# Nanobody mutations against a bacterial DUF4825 domain-containing protein

Target sequence: MKKSAIAAFLLVMLSGCMSDSQAGTLFEYEGTLIGNNSDVLAIVNGIENGSSVEEIELHTKEKPYGLTIHYADVPDGKVERWTRENAGRLFTLIDNVEDVDMVIASETYAYSRKEMEKELGKSFDEVTTVDQWKEVQEWIN

Starting nanobody, numbered sequentially along the chain, as is the target: QVQLQESGGGLVQAGGSLRLSCAASGSFFYAEWKGWYRQAPGKQREFVAISFGNITIQAGSVKGRFTISRDNAKNTVYLQMNSLEPEDTAVYYCNVKIRGRDYWGQGTQVTVSA

Folding the sequences together gives this model.
């Protein structure tokens, strides 16, 4: 076991935080289409605060397609940060979703694929490796 | 071995309500998914709502009008349909997924008149 960083990393992995194997498992869903309900559900459950999800809405009658996720009992603090990171993950794994709304209590955190890509100067379609996938939250930073 | 029996369809005026039921048979029934799809004449079958654990997934077009629920003791899934409109007219199919396999009911007709 290594000292500060490695020991902390191993403790985090033992406490159920995302690991290399969990990261690789979620990336198996890269290329998902929003009409694939079971894959969308697996993705939503696997990203941050997925255990707090109560309801998912799929808005697929007309383009642009949208995904709305309703959360309950999420931890206080940094909500804007983790919802933005989750939006980036959703846009990376789900090819044809344009809009993601995350609803926490009475607040909606809304994200547009086109706007985020414009801000980043990158397309989420450029993520082709597990290493790039693990770095998505740093891209959004 | 798994059989699905839908009930509760019928003719209703716009603004009305219906409750669909889908009972599953089989002593080893463990569904990962229980849900509803519908198919209007001349259209492809479309997703309506799914129950999975404590999570529901629903089409945005039925949000606030339709509610999926279940009674695990009776192996039954329900679709409460409120504020029905003529565009909801379709055959509604029960779907369950057990160990990766999909099972479908025969369908129940819902007709919403103006």
């Amino acid at each position: 076991m290594k000292k500060s960083a490695i020991a902390a990393f191993l403790l985090v992995m033992l406490s159920g935080c995302m690991s290399d194997s969990q990261a690789g498992t979620l990336f198996e869903y890269e290329g998902t289409l929003i009409g694939n309900n079971s894959d969308v559900l697996a993705i939503v459950n696997g990203i941050e605060n997925g255990s707090s999800v109560e309801e998912i809405e799929l808005h697929t009658k007309e383009k642009p397609y949208g995904l709305t996720i309703h959360y309950a009992d999420v931890p206080d603090g940094k909500v804007e940060r983790w919802t933005r990171e989750n939006a980036g993950r959703l846009f990376t794994l789900i090819d044809n979703v344009e809009d993601v709304d995350m609803v926490i209590a009475s607040e909606t955190y809304a994200y547009s694929r086109k706007e985020m890509e414009k801000e980043l100067g990158k397309s989420f379609d450029e993520v082709t490796t597990v290493d790039q996938w693990k770095e998505v939250q740093e891209w959004i930073n | 071995q798994v059989q699905l029996q839908e009930s509760g369809g019928g003719l209703v005026q716009a603004g009305g309500s219906l409750r669909l039921s889908c009972a599953a048979s089989g002593s080893f029934f463990y569904a990962e998914w229980k849900g509803w799809y519908r198919q209007a004449p001349g259209k492809q079958r479309e997703f309506v709502a799914i129950s999975f654990g404590n999570i529901t997934i629903q089409a945005g077009s039925v949000k606030g009008r339709f509610t999926i629920s279940r009674d695990n003791a009776k192996n039954t899934v329900y679709l409460q349909m409120n504020s029905l409109e003529p565009e909801d007219t379709a055959v509604y199919y029960c779907n369950v997924k057990i160990r990766g396999r999909d099972y479908w009911g025969q369908g129940t007709q819902v007709t919403v008149s103006a």

Every structure and binding effect described here is computed, not measured.

## N to D at position 54

The binder bearing N to D at position 54 is predicted to engage the target less tightly than the running best, which is the starting design. This CDR2 asparagine only grazes target E54, and the variant has no reliable pose. Repulsion between the aspartate and that glutamate is a possible cause. The mutation is dropped.

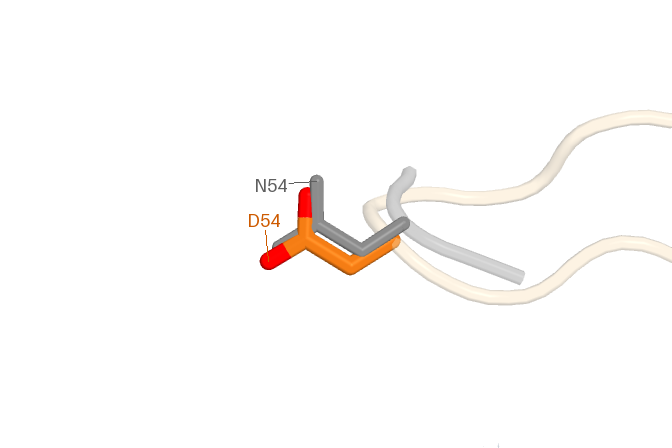
N to D at position 54, with no target residue near enough to draw; close-ups show old side chains in gray, new ones in orange and target residues in blue. Dashes in these pictures mark polar contacts in a single prediction; the text follows the consensus of the predictions, so the two can differ.

## I to S at position 55

With I to S at position 55, the binder may well bind less avidly, according to the model. The CDR2 isoleucine rests against target L41, V53 and I56, a hydrophobic patch spanning helix, loop and strand. Serine is probably too small and polar to cover it, though the variant's pose is too uncertain to check. Isoleucine stays.

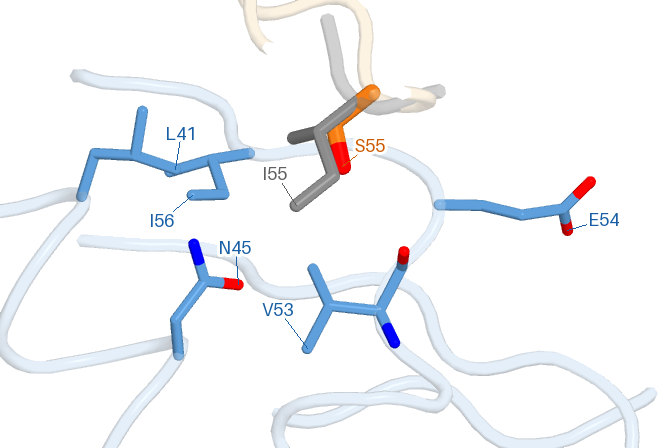
I to S at position 55, with the variant laid onto the earlier design's pose, beside target L41, N45, V53, E54 and I56.

## W to E at position 33 and Q to I at position 58

Put simply, W to E at position 33 with Q to I at position 58 is predicted to make this binder stick far more tightly. In CDR1, a tryptophan lying against target N37, S38 and L41 gives way to a glutamate that touches and hydrogen-bonds to S38.

In CDR2, position 58 keeps its backbone hydrogen bonds to target I56 and L58, pairing with the target strand as in a β-sheet. The glutamine's hydrogen bond to target E55 is lost, but isoleucine lies against both E55 and E57, whose carbon stems can offer a nonpolar surface. Binder T56 and K63 also settle against target E55. Neither mutation can be credited alone, and both enter the running best.

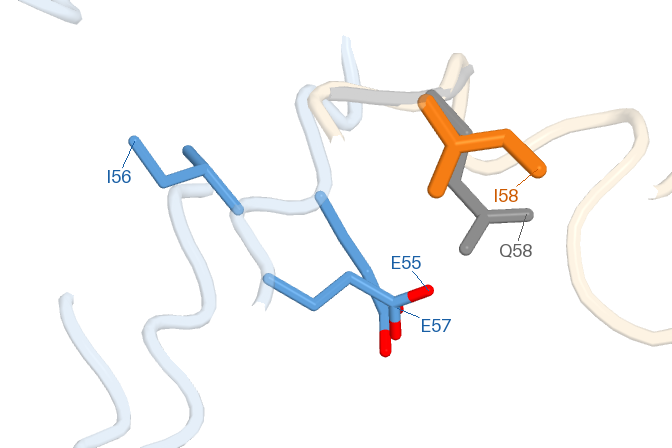
Q to I at position 58, with target E55, I56 and E57.

## F to H at position 52

When it comes to F to H at position 52, predicted binding stays about where it was. Both CDR2 side chains lean on target L41, so a more polar flat ring seems to serve equally well. Binder R38 also comes near the like-charged target K61. The running best keeps phenylalanine.

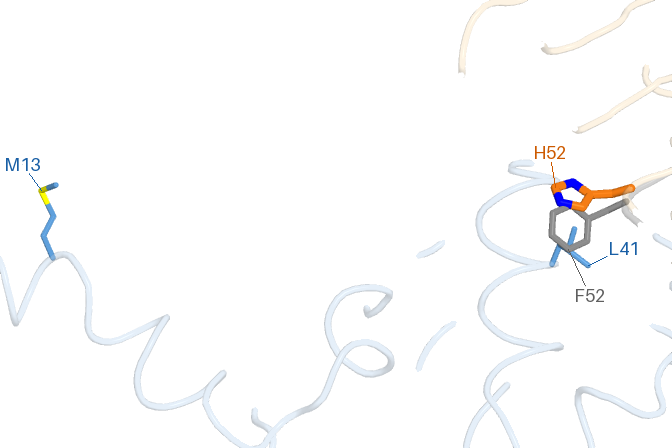
F to H at position 52, with target M13 and L41.

## F to I at position 52 and I to Y at position 57

From what the model says, F to I at position 52 with I to Y at position 57 likely diminishes binding greatly. Position 52 still touches target L41. Tyrosine at CDR2 position 57 retains the contacts with target L41, I56 and L58, reaches N37, and hydrogen-bonds to the backbone of N37 and L41. Meanwhile, binder framework Y37 loses its hydrogen bond to target N37. The bulky tyrosine may disturb its neighbours, or the ring at 52 may be missed. Neither mutation is kept.

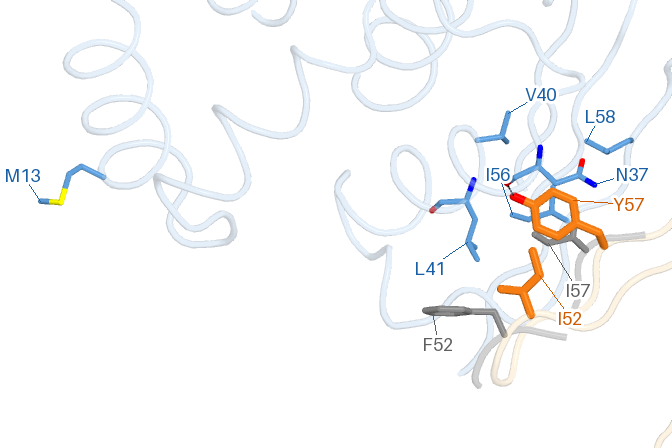
I to Y at position 57 and F to I at position 52, with target M13, N37, V40, L41, I56 and L58.

## I to T at position 58

The binder bearing I to T at position 58 is computed to engage the target far less tightly than the running best does. The backbone pairing survives, but threonine no longer lies against target E55 and E57. Binder T56 also slips off target E55, and binder R38 approaches target K61. Threonine is branched like isoleucine but smaller and polar, which suggests that nonpolar cover over the glutamate stems matters. Isoleucine stays.

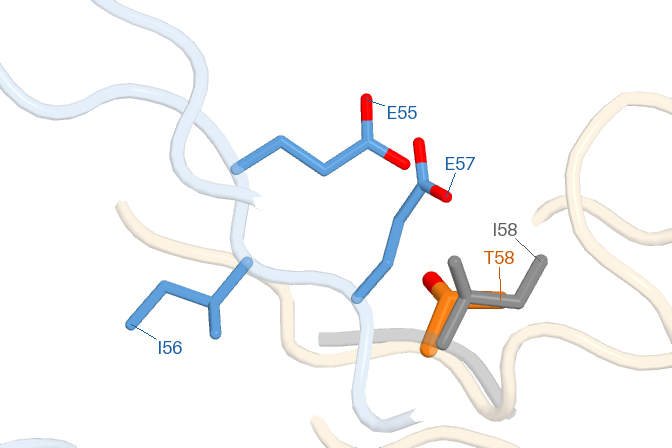
I to T at position 58, with target E55, I56 and E57.

## F to L at position 52

With F to L at position 52, the binder is expected to bind less avidly. Leucine still meets target L41, binder I57 gains contact with target N37, and binder R38 nears target K61. These contacts do not explain the drop, since histidine brings the same like charges together without harm. A flat ring may simply fit better here, and phenylalanine remains.

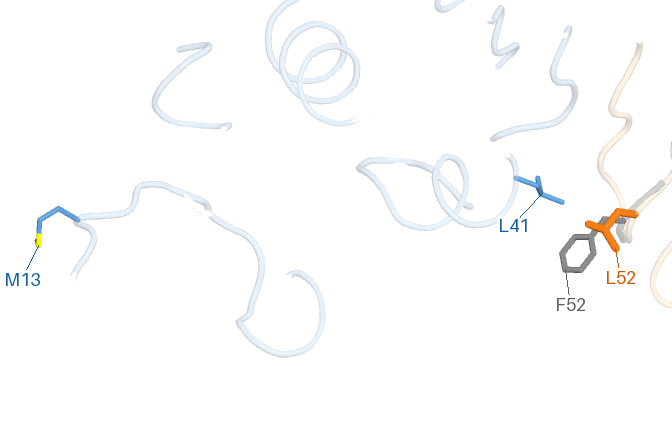
F to L at position 52, with target M13 and L41.

## F to I at position 29 and T to I at position 56

Put simply, F to I at position 29 with T to I at position 56 leaves the binder sticking about as before in the prediction. CDR1 position 29 has no lasting target contact either way. At CDR2 position 56, isoleucine preserves threonine's backbone hydrogen bonds to target E54 and I56 and its contact with E55, perhaps because both branched side chains suit a strand. Binder I50 loses touch with target N37. The pair is not carried forward.

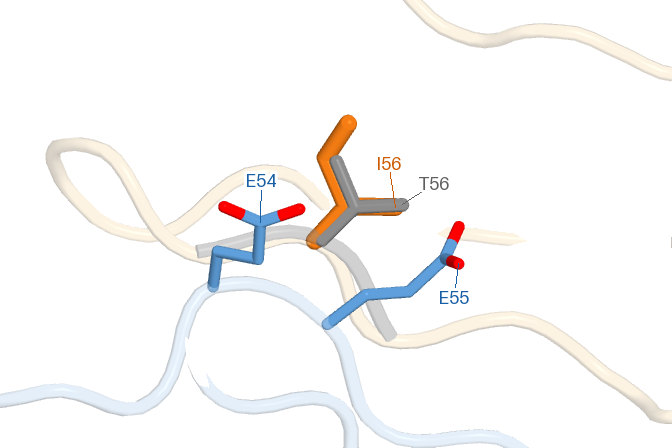
T to I at position 56, with target E54 and E55.

## E to Y at position 33 and T to H at position 56

As for E to Y at position 33 with T to H at position 56, predicted binding gets worse. Tyrosine touches target S38 but lacks the glutamate's hydrogen bond. Histidine maintains the backbone pairing but gives up contact with target E55, and binder I50 comes away from target N37. Either mutation could be responsible, and both are dropped.

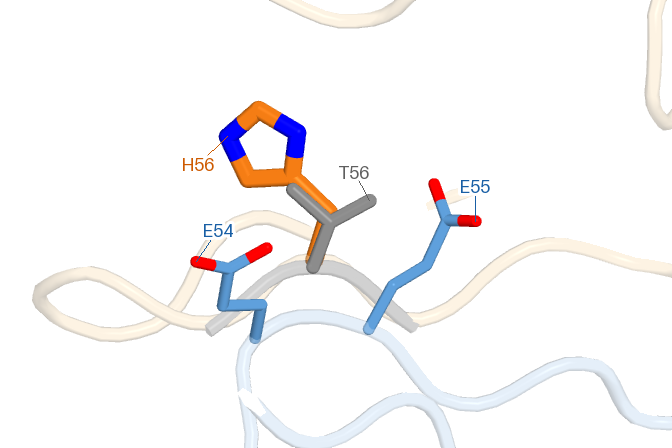
T to H at position 56, with target E54 and E55.

## I to S at position 55 and I to V at position 58

From what the model says, I to S at position 55 with I to V at position 58 likely weakens binding sharply. The variant yields no trustworthy pose. The mutations shrink both the side chain covering target L41, V53 and I56 and the one covering E55 and E57. Serine already carries a predicted cost alone, while valine's share is unknown. Both isoleucines stay.

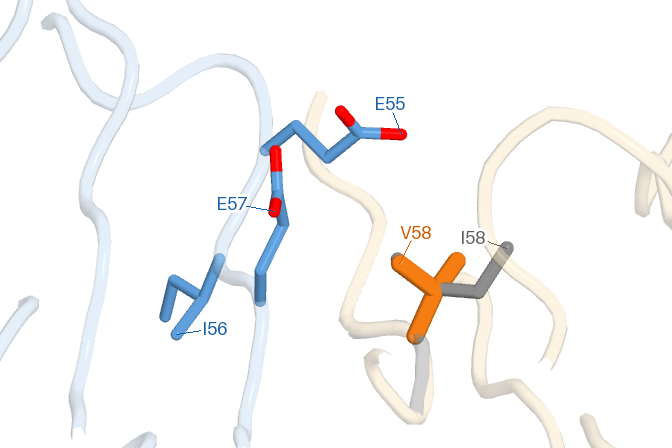
I to V at position 58, with target E55, I56 and E57.

## N to E at position 54 and I to R at position 58

The binder bearing N to E at position 54 and I to R at position 58 is predicted to engage the target far less tightly than the running best does. Position 54 still only brushes target E54. Arginine keeps the backbone pairing and forms a salt bridge with target E55, but isoleucine's nonpolar contacts vanish. Binder T56 and K63 lose their hold on target E55, including K63's salt bridge. Arginine may therefore just displace an existing partner, though the added negative charge at 54 could also hurt. Neither is kept.

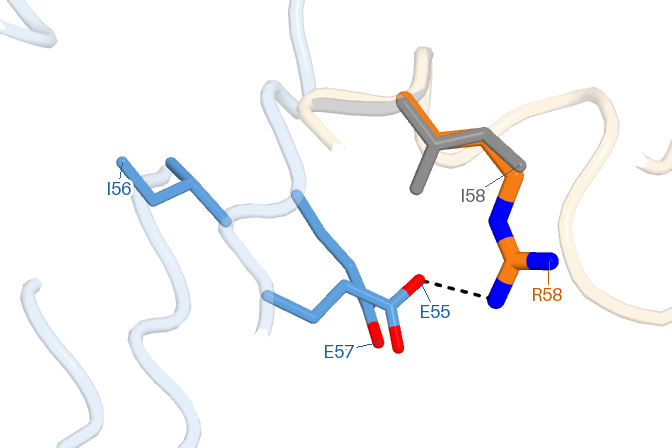
I to R at position 58, with target E55, I56 and E57.

## I to M at position 57

With I to M at position 57, the binder may well bind more avidly, as modelled. Methionine retains isoleucine's contacts with target L41, I56 and L58 and extends to N37 and V40 on the helix. Its long, flexible side chain plausibly fills the space between helix and strand without a ring's bulk. This variant becomes the running best.

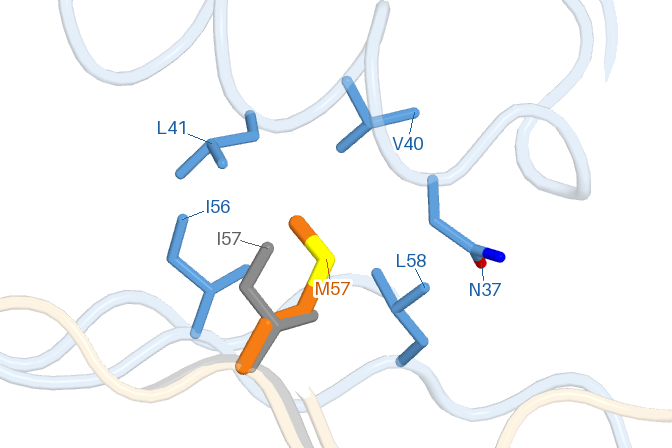
I to M at position 57, with target N37, V40, L41, I56 and L58.

## E to L at position 32 and D to H at position 102

Put simply, E to L at position 32 with D to H at position 102 is expected to make this binder stick less tightly. CDR1 position 32 makes no steady contact before or after. In CDR3, histidine just grazes target S38, where aspartate has no stable contact. The contacts offer no explanation, and the pair is dropped.

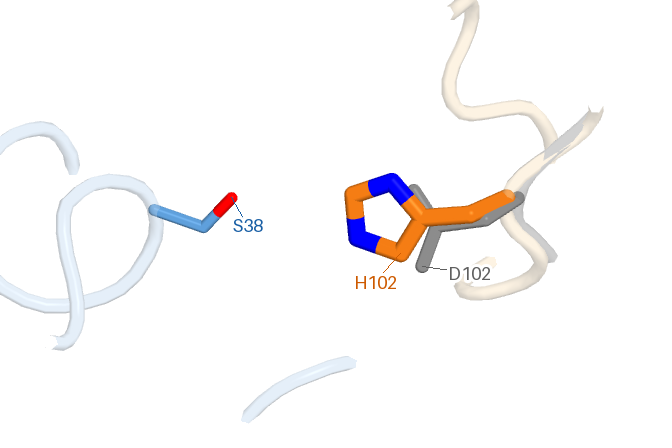
D to H at position 102, with the old binder laid onto the new pose, beside target S38.

## N to K at position 54

When it comes to N to K at position 54, computed binding is essentially unchanged. Like asparagine, lysine only skims target E54 and forms no salt bridge. A positive charge seems tolerated here but unrewarded, so asparagine stays.

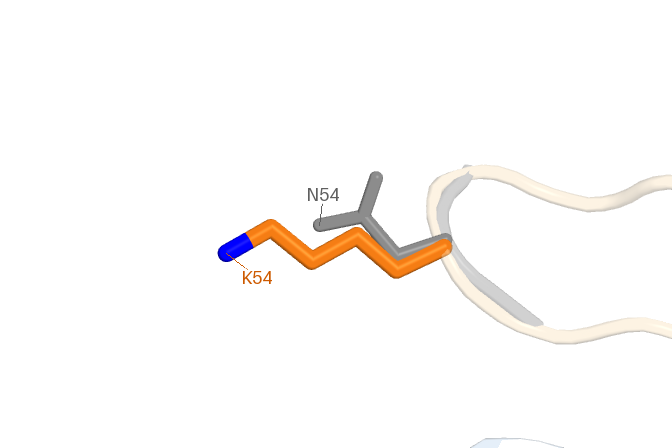
N to K at position 54, with no target residue near enough to draw.

## N to R at position 54 and I to Y at position 55

From what the model says, N to R at position 54 with I to Y at position 55 likely diminishes binding greatly. Arginine trades the faint contact with target E54 for a hydrogen bond to the backbone of target V53. Tyrosine keeps the contacts with target L41, N45 and V53 and hydrogen-bonds to N45, but loses I56.

Elsewhere, binder M57 leaves target L41, binder K63 loses its salt bridge to target E57, and binder R38 nears target K61. The ring may be wedging the hydrophobic cluster apart, although arginine's role cannot be separated. Both are dropped.

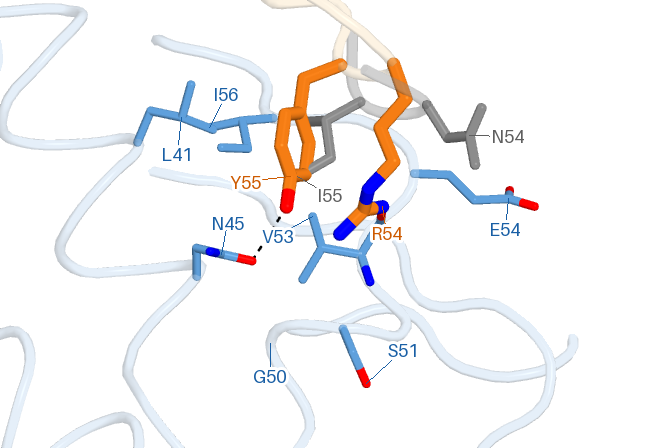
I to Y at position 55 and N to R at position 54, with target L41, N45, G50, S51, V53, E54 and I56.

## F to Y at position 52

The binder bearing F to Y at position 52 is predicted to engage the target about as tightly as the running best does. The ring still rests on target L41 and the hydroxyl adds no contact, consistent with a preference for ring shape here. Phenylalanine is retained.

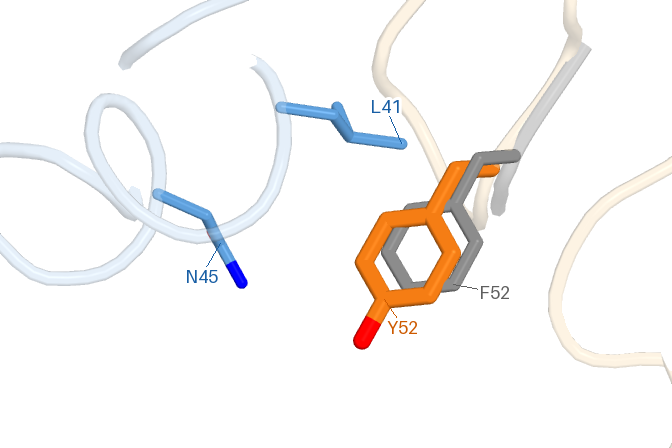
F to Y at position 52, with target L41 and N45.

## E to L at position 32

With E to L at position 32, the binder is expected to bind less avidly. Neither residue holds a steady target contact, so any effect is presumably indirect, perhaps through CDR1's shape beside binder E33. This mutation could account for the earlier decline when paired with D to H at position 102. Glutamate stays.

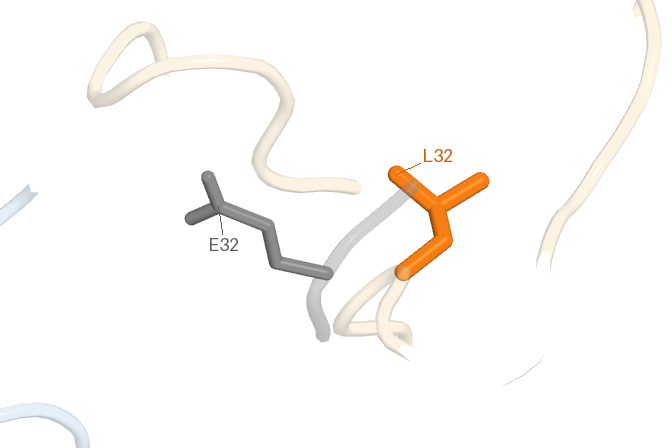
E to L at position 32, with the old binder laid onto the new pose and no target residue near enough to draw.

## The final design

The overall best carries W to E at position 33, I to M at position 57 and Q to I at position 58. It is predicted to bind far better than the starting design, and its interface is modelled with confidence.

Final sequence: QVQLQESGGGLVQAGGSLRLSCAASGSFFYAEEKGWYRQAPGKQREFVAISFGNITMIAGSVKGRFTISRDNAKNTVYLQMNSLEPEDTAVYYCNVKIRGRDYWGQGTQVTVSA

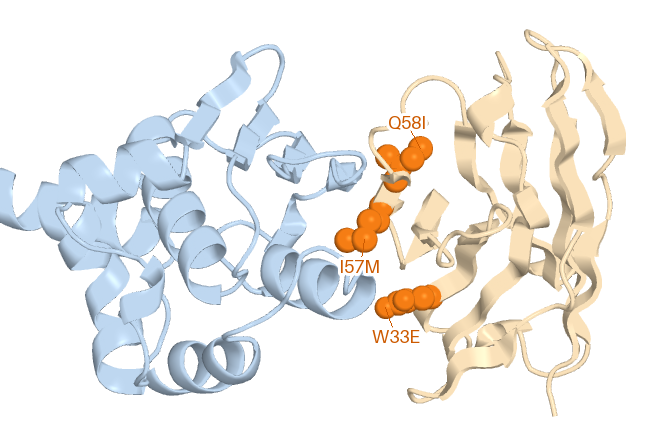
The whole final complex, with the target pale blue, the binder pale orange and side chains that differ from the start as orange spheres.

## What this target wants from a binder

The predictions favor a binder that pairs backbone to backbone with target E54, I56 and L58, here through binder positions 56, 58 and 60. Nonpolar side chains complete the fit: isoleucine at 55 over target L41, N45, V53 and I56, methionine at 57 between helix and strand, and isoleucine at 58 across target E55 and E57. Binder K63 adds salt bridges to those glutamates.

Along the target helix, the favored design has an aromatic ring at 52 against target L41, with binder E33 hydrogen-bonding to target S38. Binder Y37 hydrogen-bonds to target N37, which binder F47 and I50 also touch.

The predictions argue against small polar residues at binder positions 55 and 58, leucine at 52 or 32, and aspartate at 54. Tyrosine at 55 or 57 and arginine at 58 are also suspect, though each appears only alongside another mutation. In those variants, new hydrogen bonds or salt bridges do not appear to repay the contacts they displace.